# Nanobody substitutions against a Ner DNA-binding domain

The target is a bacterial Ner winged helix-turn-helix DNA-binding domain-containing protein.

Target sequence: MDKCQVVDIPSDLEKKREWIKYMLKIQGLSLAALGRKHKTSRQVVSTALYKPSPRWEHEIATALGMKPSEIWPERYDEEYEISLRHKEAS

Starting nanobody, numbered sequentially: QVQLAESGGGLVQPGGSLRLSCSASGGKGKIDAMGWYRQAPGKQRELVASILLLGYERTNYADSVKGRFTISRDNVEKRVYLEMNNLKPEDTAVYYCNAFDSEGEYWGQGTQVTVSS

Predicted complex (target, then binder):
Amino acid sequence: MDKCQVVDIPSDLEKKREWIKYMLKIQGLSLAALGRKHKTSRQVVSTALYKPSPRWEHEIATALGMKPSEIWPERYDEEYEISLRHKEAS
Amino acid sequence: QVQLAESGGGLVQPGGSLRLSCSASGGKGKIDAMGWYRQAPGKQRELVASILLLGYERTNYADSVKGRFTISRDNVEKRVYLEMNNLKPEDTAVYYCNAFDSEGEYWGQGTQVTVSS
């Protein structure tokens, strides 16, 4: 019987985005504050809420005290972040 | 449809203590987190303290209140407390209870805390 281990992160994408913003807010943070810390815009940081953005996924997850894979398990499977990133051929 | 009710506000002298209480009623799911915000006249609403109620309990405090305020919860009821010690005039504000569940964010009506000598 599992208990106390599960954080019930919404699977619906819109609700998950609201959950993330709320969890930042309740810890005195925000996407804007993370942007300021890294000398970038809120919009750049918020990209991670809509599409794979490994750097900003890590920054958001770190701020929440979580691993990125706990927030976006669909973006981090056994092949990890490499298999979910498009590698530009140059 | 969670309804939040605050109590415990009032007038207190500097250095005094107050304990705010917030009860949640209604709604069908678990409350994921609860917190306290405050808003002084002419200022923006700011987070004071928060507690994550789902999974592992985690608390957070604004720097201005660390060491003076303590958030806690009642394990049996949907209720959180804010124990405010060593109150200062700058703590004067309307204090709002806040909660979040699977359907969204909820706010109480607010309770006035006045610290004056």
């Amino acid at each position: 019987m599992d208990k106390c281990q599960v954080v019930d992160i919404p699977s619906d994408l819109e609700k998950k985005r609201e959950w993330i913003k709320y969890m930042l807010k309740i810890q005195g943070l925000s996407l804007a504050a993370l942007g300021r810390k890294h000398k970038t815009s809120r919009q750049v940081v918020s990209t991670a809420l809509y599409k794979p953005s490994p750097r900003w996924e890590h920054e958001i997850a770190t701020a929440l005290g979580m691993k990125p894979s706990e927030i976006w398990p669909e973006r981090y499977d056994e092949e990890y972040e490499i298999s979910l990133r498009h590698k530009e051929a140059s | 449809q969670v309804q939040l009710a605050e109590s415990g506000g009032g007038l207190v002298q500097p250095g005094g203590s107050l304990r705010l209480s917030c009860s949640a009623s209604g709604g069908k799911g678990k409350i994921d987190a609860m917190g306290w915000y405050r808003q002084a006249p002419g200022k923006q609403r700011e987070l004071v303290a928060s507690i994550l109620l789902l999974g592992y309990e985690r608390t957070n405090y604004a720097d201005s209140v660390k060491g003076r305020f303590t958030i806690s919860r009642d394990n049996v009821e949907k209720r959180v407390y804010l124990e405010m010690n060593n109150l200062k005039p700058e703590d004067t504000a309307v204090y709002y209870c806040n909660a979040f569940d699977s359907e969204g964010e909820y706010w109480g009506q607010g309770t006035q805390v006045t610290v004056s000598s």

All structures and binding changes here are computed predictions, not experimental observations.

## 1. S50D and Y56W

Both substitutions fall in the binder's CDR2, whose original contacts are unknown because the starting design cannot be placed reliably on the target. The pair may make the binder less potent, so the starting sequence remains the working design. This variant also lacks a reliable pose, leaving the loss unexplained.

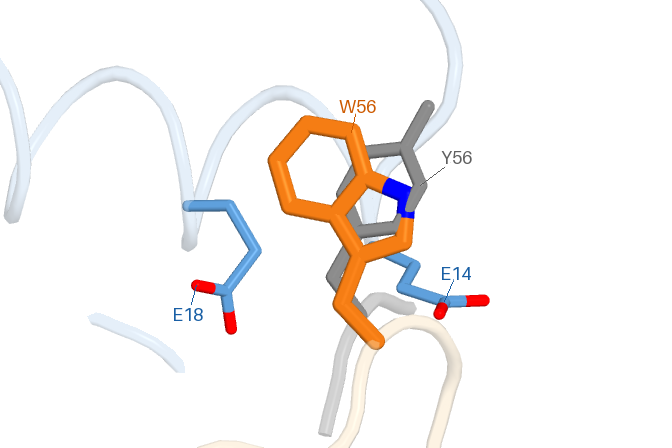
Y56W near target E14 and E18, with the old binder overlaid on the new pose (old side chain gray, new orange, target blue). Dashes in these pictures mark polar contacts in a single prediction; the discussion ignores those that don't recur across predictions.

## 2. G29H and G55R

These replace glycines in CDR1 and CDR2, again with no known contacts. Engagement likely intensifies, and this becomes the working design. H29 hydrogen-bonds to target D8, while R55 forms a salt bridge with target E70, though near the like-charged K67. Either new contact, or reduced loop flexibility, could help.

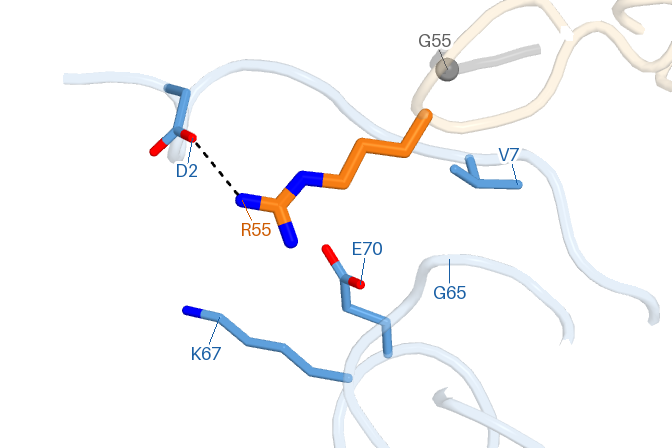
G55R near target K67 and E70, with the old binder overlaid on the new pose.

## 3. R55K and D101G

R55 pairs with target E70, and D101 in CDR3 grazes target W19. The prediction is affinity parity, and the working design stays. Neither new residue holds a steady contact. Other contacts shift, with binder E105 gaining a salt bridge to target K25, so the E70 pairing may be dispensable or its loss offset.

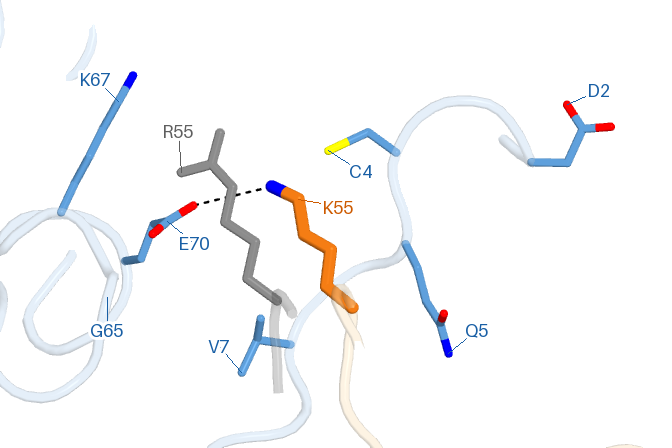
R55K beside target K67 and E70.

## 4. D32N

D32 in CDR1 hydrogen-bonds to target W19 and packs against W19 and M23. The substitution may leave the binder equally potent and is not carried forward. Asparagine preserves those contacts and adds a hydrogen bond to the target's D8 backbone, suggesting that shape and polarity matter more here than charge.

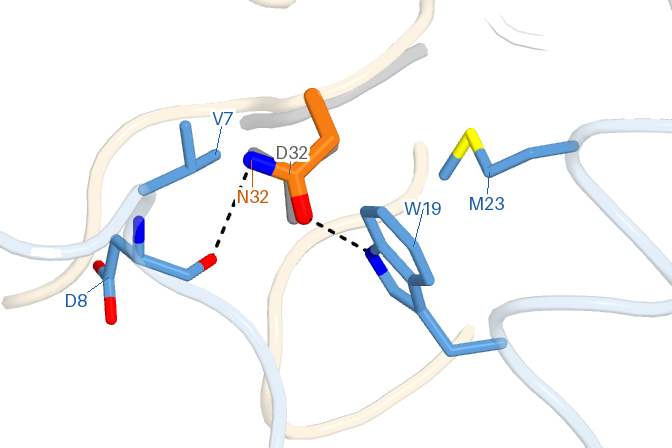
D32N among target D8, W19 and M23.

## 5. F100Y and E103D

In CDR3, F100 rests on the target's helical W19, Y22 and M23, and E103 forms a salt bridge with target K15. Engagement likely intensifies greatly, and both substitutions enter the working design. The new residues keep the same partners, while binder H29 now packs against target D8. These small differences hardly explain so large a gain.

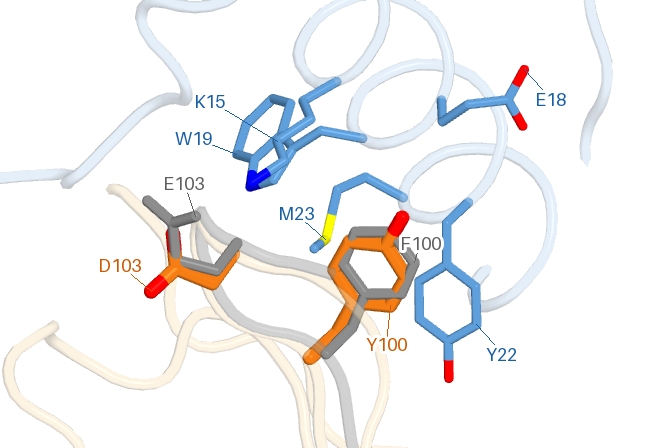
F100Y and E103D with target K15, W19, Y22 and M23.

## 6. K30L and Y100D

K30 in CDR1 lies against target V6, and Y100 covers target W19, Y22 and M23. A large affinity loss is predicted, so both are discarded. The variant has no dependable pose. Putting a carboxylate on that hydrophobic patch is probably costly, although K30L may contribute.

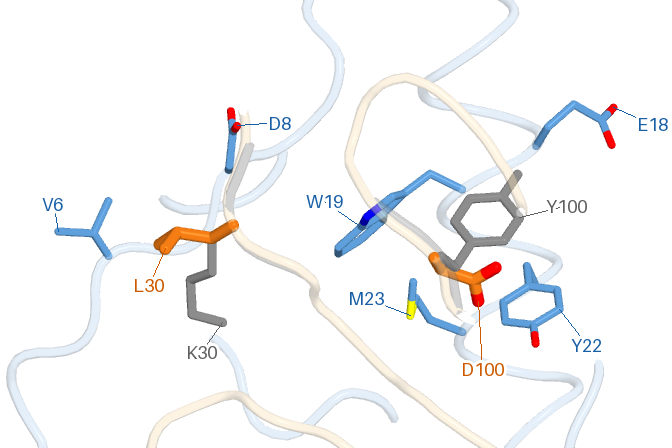
Y100D and K30L overlaid on the earlier pose, near target V6, W19, Y22 and M23.

## 7. L54M and R55F

L54 in CDR2 packs against target V7, W19 and M66, while R55 now sits near the like-charged target K3 and K67. The pair may make the binder far less potent and is dropped. F55 finds target V7, M66 and E70, but M54 loses M66, and binder L52 loses target M23. Disturbed leucine packing may outweigh any relief of repulsion.

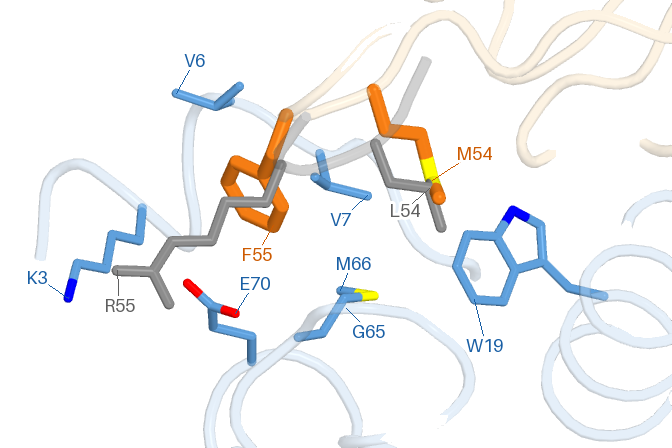
R55F and L54M near target V7, W19, M66 and E70.

## 8. D32V and Y56L

D32 hydrogen-bonds to target W19, and Y56 leans on target K3. Engagement likely fades sharply, leaving the working design unchanged. No reliable pose emerges. Unlike asparagine, valine cannot keep the side-chain hydrogen bond, a plausible cause that cannot be separated from Y56L.

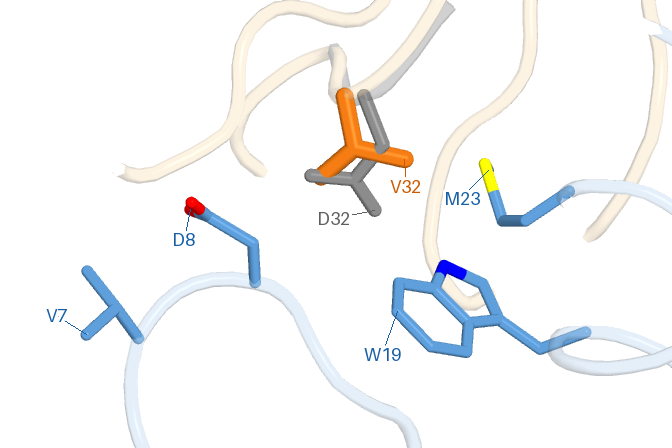
D32V near target W19 and M23.

## 9. Y100F

This removes only the hydroxyl from the ring lying on target W19, Y22 and M23. The model predicts a large affinity loss, so tyrosine stays. Phenylalanine touches the same residues, but binder H29 and S102 no longer pack against target D8. Tyrosine may seat the loops better, and probably supplied much of the gain in variant 5.

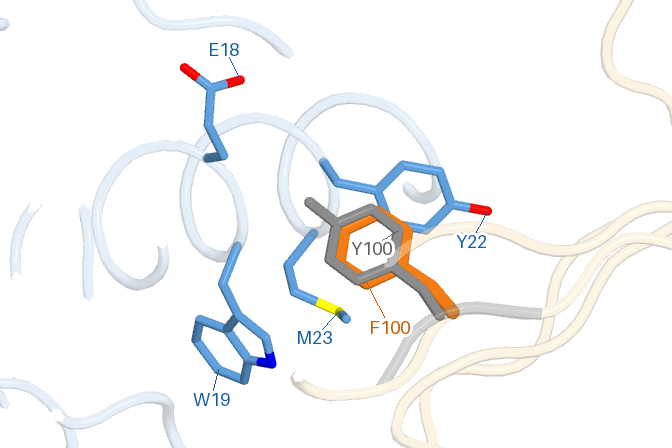
Y100F against target W19, Y22 and M23.

## 10. L54R and Y56F

L54 sits among target V7, W19 and M66, and Y56 touches target K3. These substitutions may leave the binder much less potent, and neither is kept. The variant cannot be placed with confidence. Arginine seems ill-suited to the leucine's nonpolar surroundings, though the missing Y56 hydroxyl could also matter.

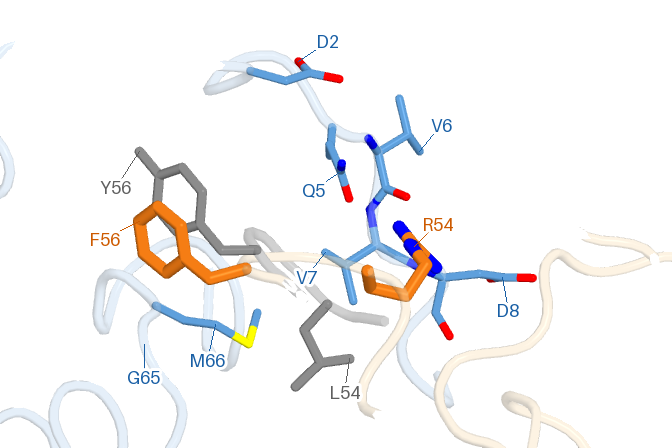
L54R and Y56F overlaid on the earlier pose, near target V7 and M66.

## 11. Y100I

A branched aliphatic side chain replaces the ring on target W19, Y22 and M23. Engagement likely intensifies, and I100 joins the working design. It gives up W19, keeps Y22 and M23, and reaches target I26. Binder A33 also gains I26, and framework L47 gains target Q27. Closer packing along this helix may outweigh the hydrogen bonds lost by binder N60 and N98.

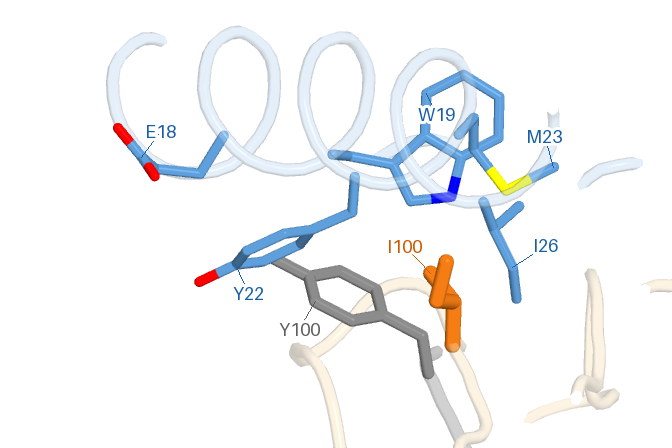
Y100I with target W19, Y22, M23 and I26.

## 12. R58I and I100F

R58 in CDR2 hydrogen-bonds to target Q27 and the A63 backbone, while I100 packs against target Y22, M23 and I26. Predicted affinity falls steeply, and the working design stands. I58 merely brushes target Q27 and L64, and F100 trades I26 for W19. Both plausibly hurt, since the arginine's hydrogen bonds vanish and phenylalanine already fared poorly in variant 9.

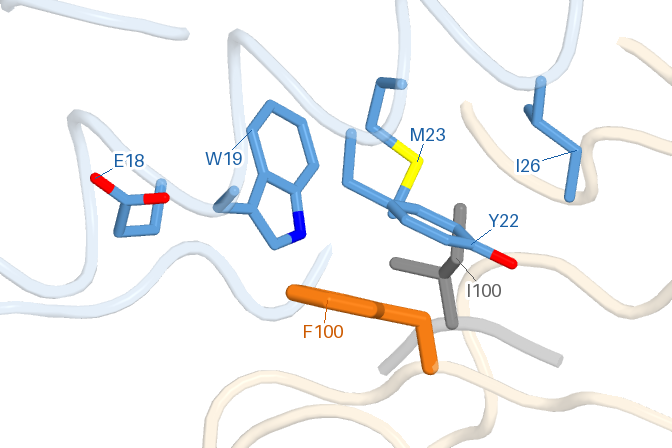
I100F beside target W19, Y22, M23 and I26.

## 13. L52H and S102N

L52 in CDR2 contacts target M23 and Q27, and S102 in CDR3 contacts target D8 and P10. The pair may render the binder less potent and is set aside. H52 and N102 hydrogen-bond to the target backbone at L64 and D8, respectively. However, binder H29 loses its bond to D8 and R58 its bond to Q27, so the exchange may be a poor one.

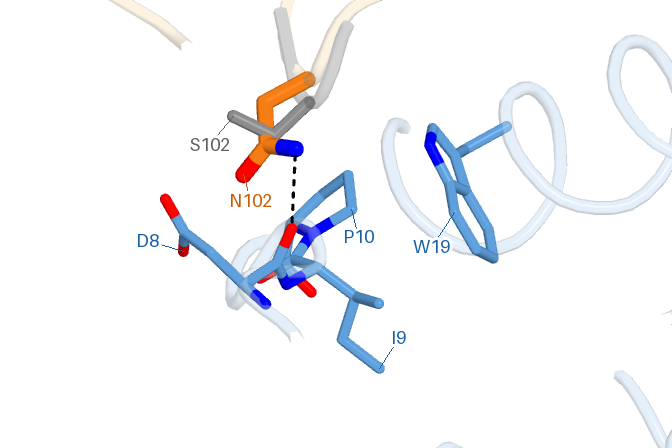
S102N near target D8, I9 and P10.

## 14. I100V and G104W

I100 lies on target Y22, M23 and I26, while G104 in CDR3 only skims Y22. Engagement likely fades markedly, so neither substitution is retained. The shorter valine misses I26, and tryptophan adds bulk with hardly any contact. Lost packing or a strained loop could be responsible.

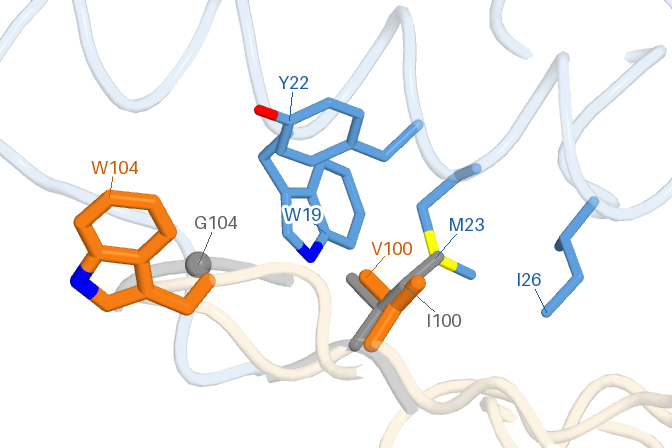
I100V and G104W near target Y22, M23 and I26.

## 15. D32T and S50D

D32 hydrogen-bonds to target W19, while S50 packs against target I26 and hydrogen-bonds to its backbone. The prediction is a large affinity loss, and the working design holds. There is no trustworthy pose. Threonine may be poorly shaped to reach W19, and aspartate, also present in variant 1, may be unable to replace serine as a hydrogen-bond donor.

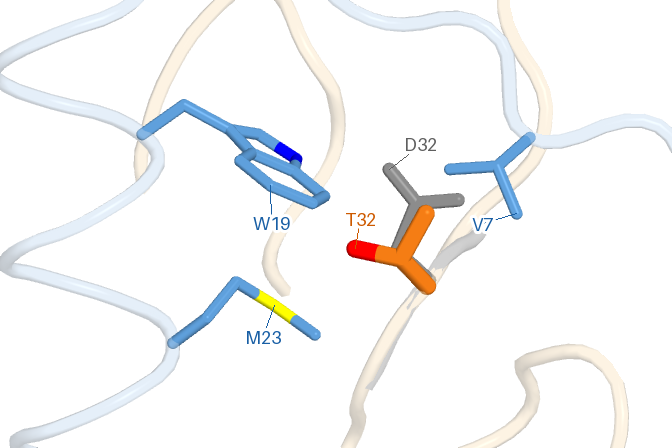
D32T overlaid on the earlier pose, near target W19 and M23.

## 16. S50Y and G104K

S50 hydrogen-bonds to the target's I26 backbone, and G104 sits at the edge of target Y22. The pair may make the binder far less potent and is discarded. Y50 touches I26 without the hydrogen bond, and K104 finds no steady partner. Binder D32, A33 and L47 lose packing on target M23, I26 and Q27, respectively, suggesting that added bulk displaces the binder.

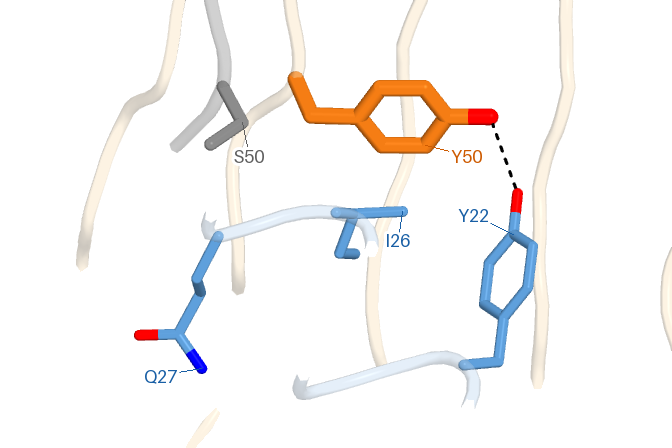
S50Y beside target Y22, I26 and Q27.

## What the predictions favor

The best design is variant 11, carrying G29H, G55R, F100I and E103D. It has a confident modelled interface and is predicted to bind far better than the start.

Final sequence: QVQLAESGGGLVQPGGSLRLSCSASGGKHKIDAMGWYRQAPGKQRELVASILLLRYERTNYADSVKGRFTISRDNVEKRVYLEMNNLKPEDTAVYYCNAIDSDGEYWGQGTQVTVSS

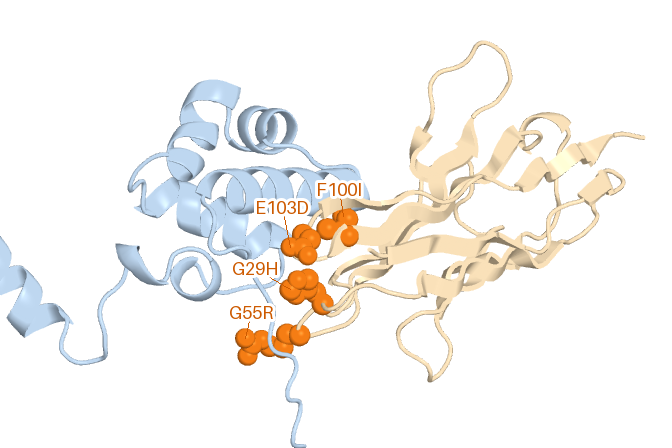
The final complex, with the target pale blue, the binder pale orange and side chains that differ from the start as orange spheres.

The predictions favor close nonpolar packing on the target helix bearing W19, Y22, M23 and I26. At binder position 100, isoleucine does better than tyrosine, and tyrosine better than phenylalanine. Binder A33, L47 and L52 extend this packing, and L54 covers target V7, M23 and M66.

Around that core, the favored design has aspartate at binder position 32 bonding to target W19 (asparagine did equally well when tried), a small serine at 50 for the I26 backbone, and arginine at 58 for Q27 and the A63 backbone. Binder H29 bonds to target D8, while D103, E105 and R55 pair with target K15, K25 and E70, although the last pairing appears less essential.

The changes to avoid are charge at binder positions 54 or 100, valine or threonine at 32, aspartate or tyrosine at 50, and bulk at 104. Each was tried only alongside another substitution, so these cautions are less certain than the ranking at position 100.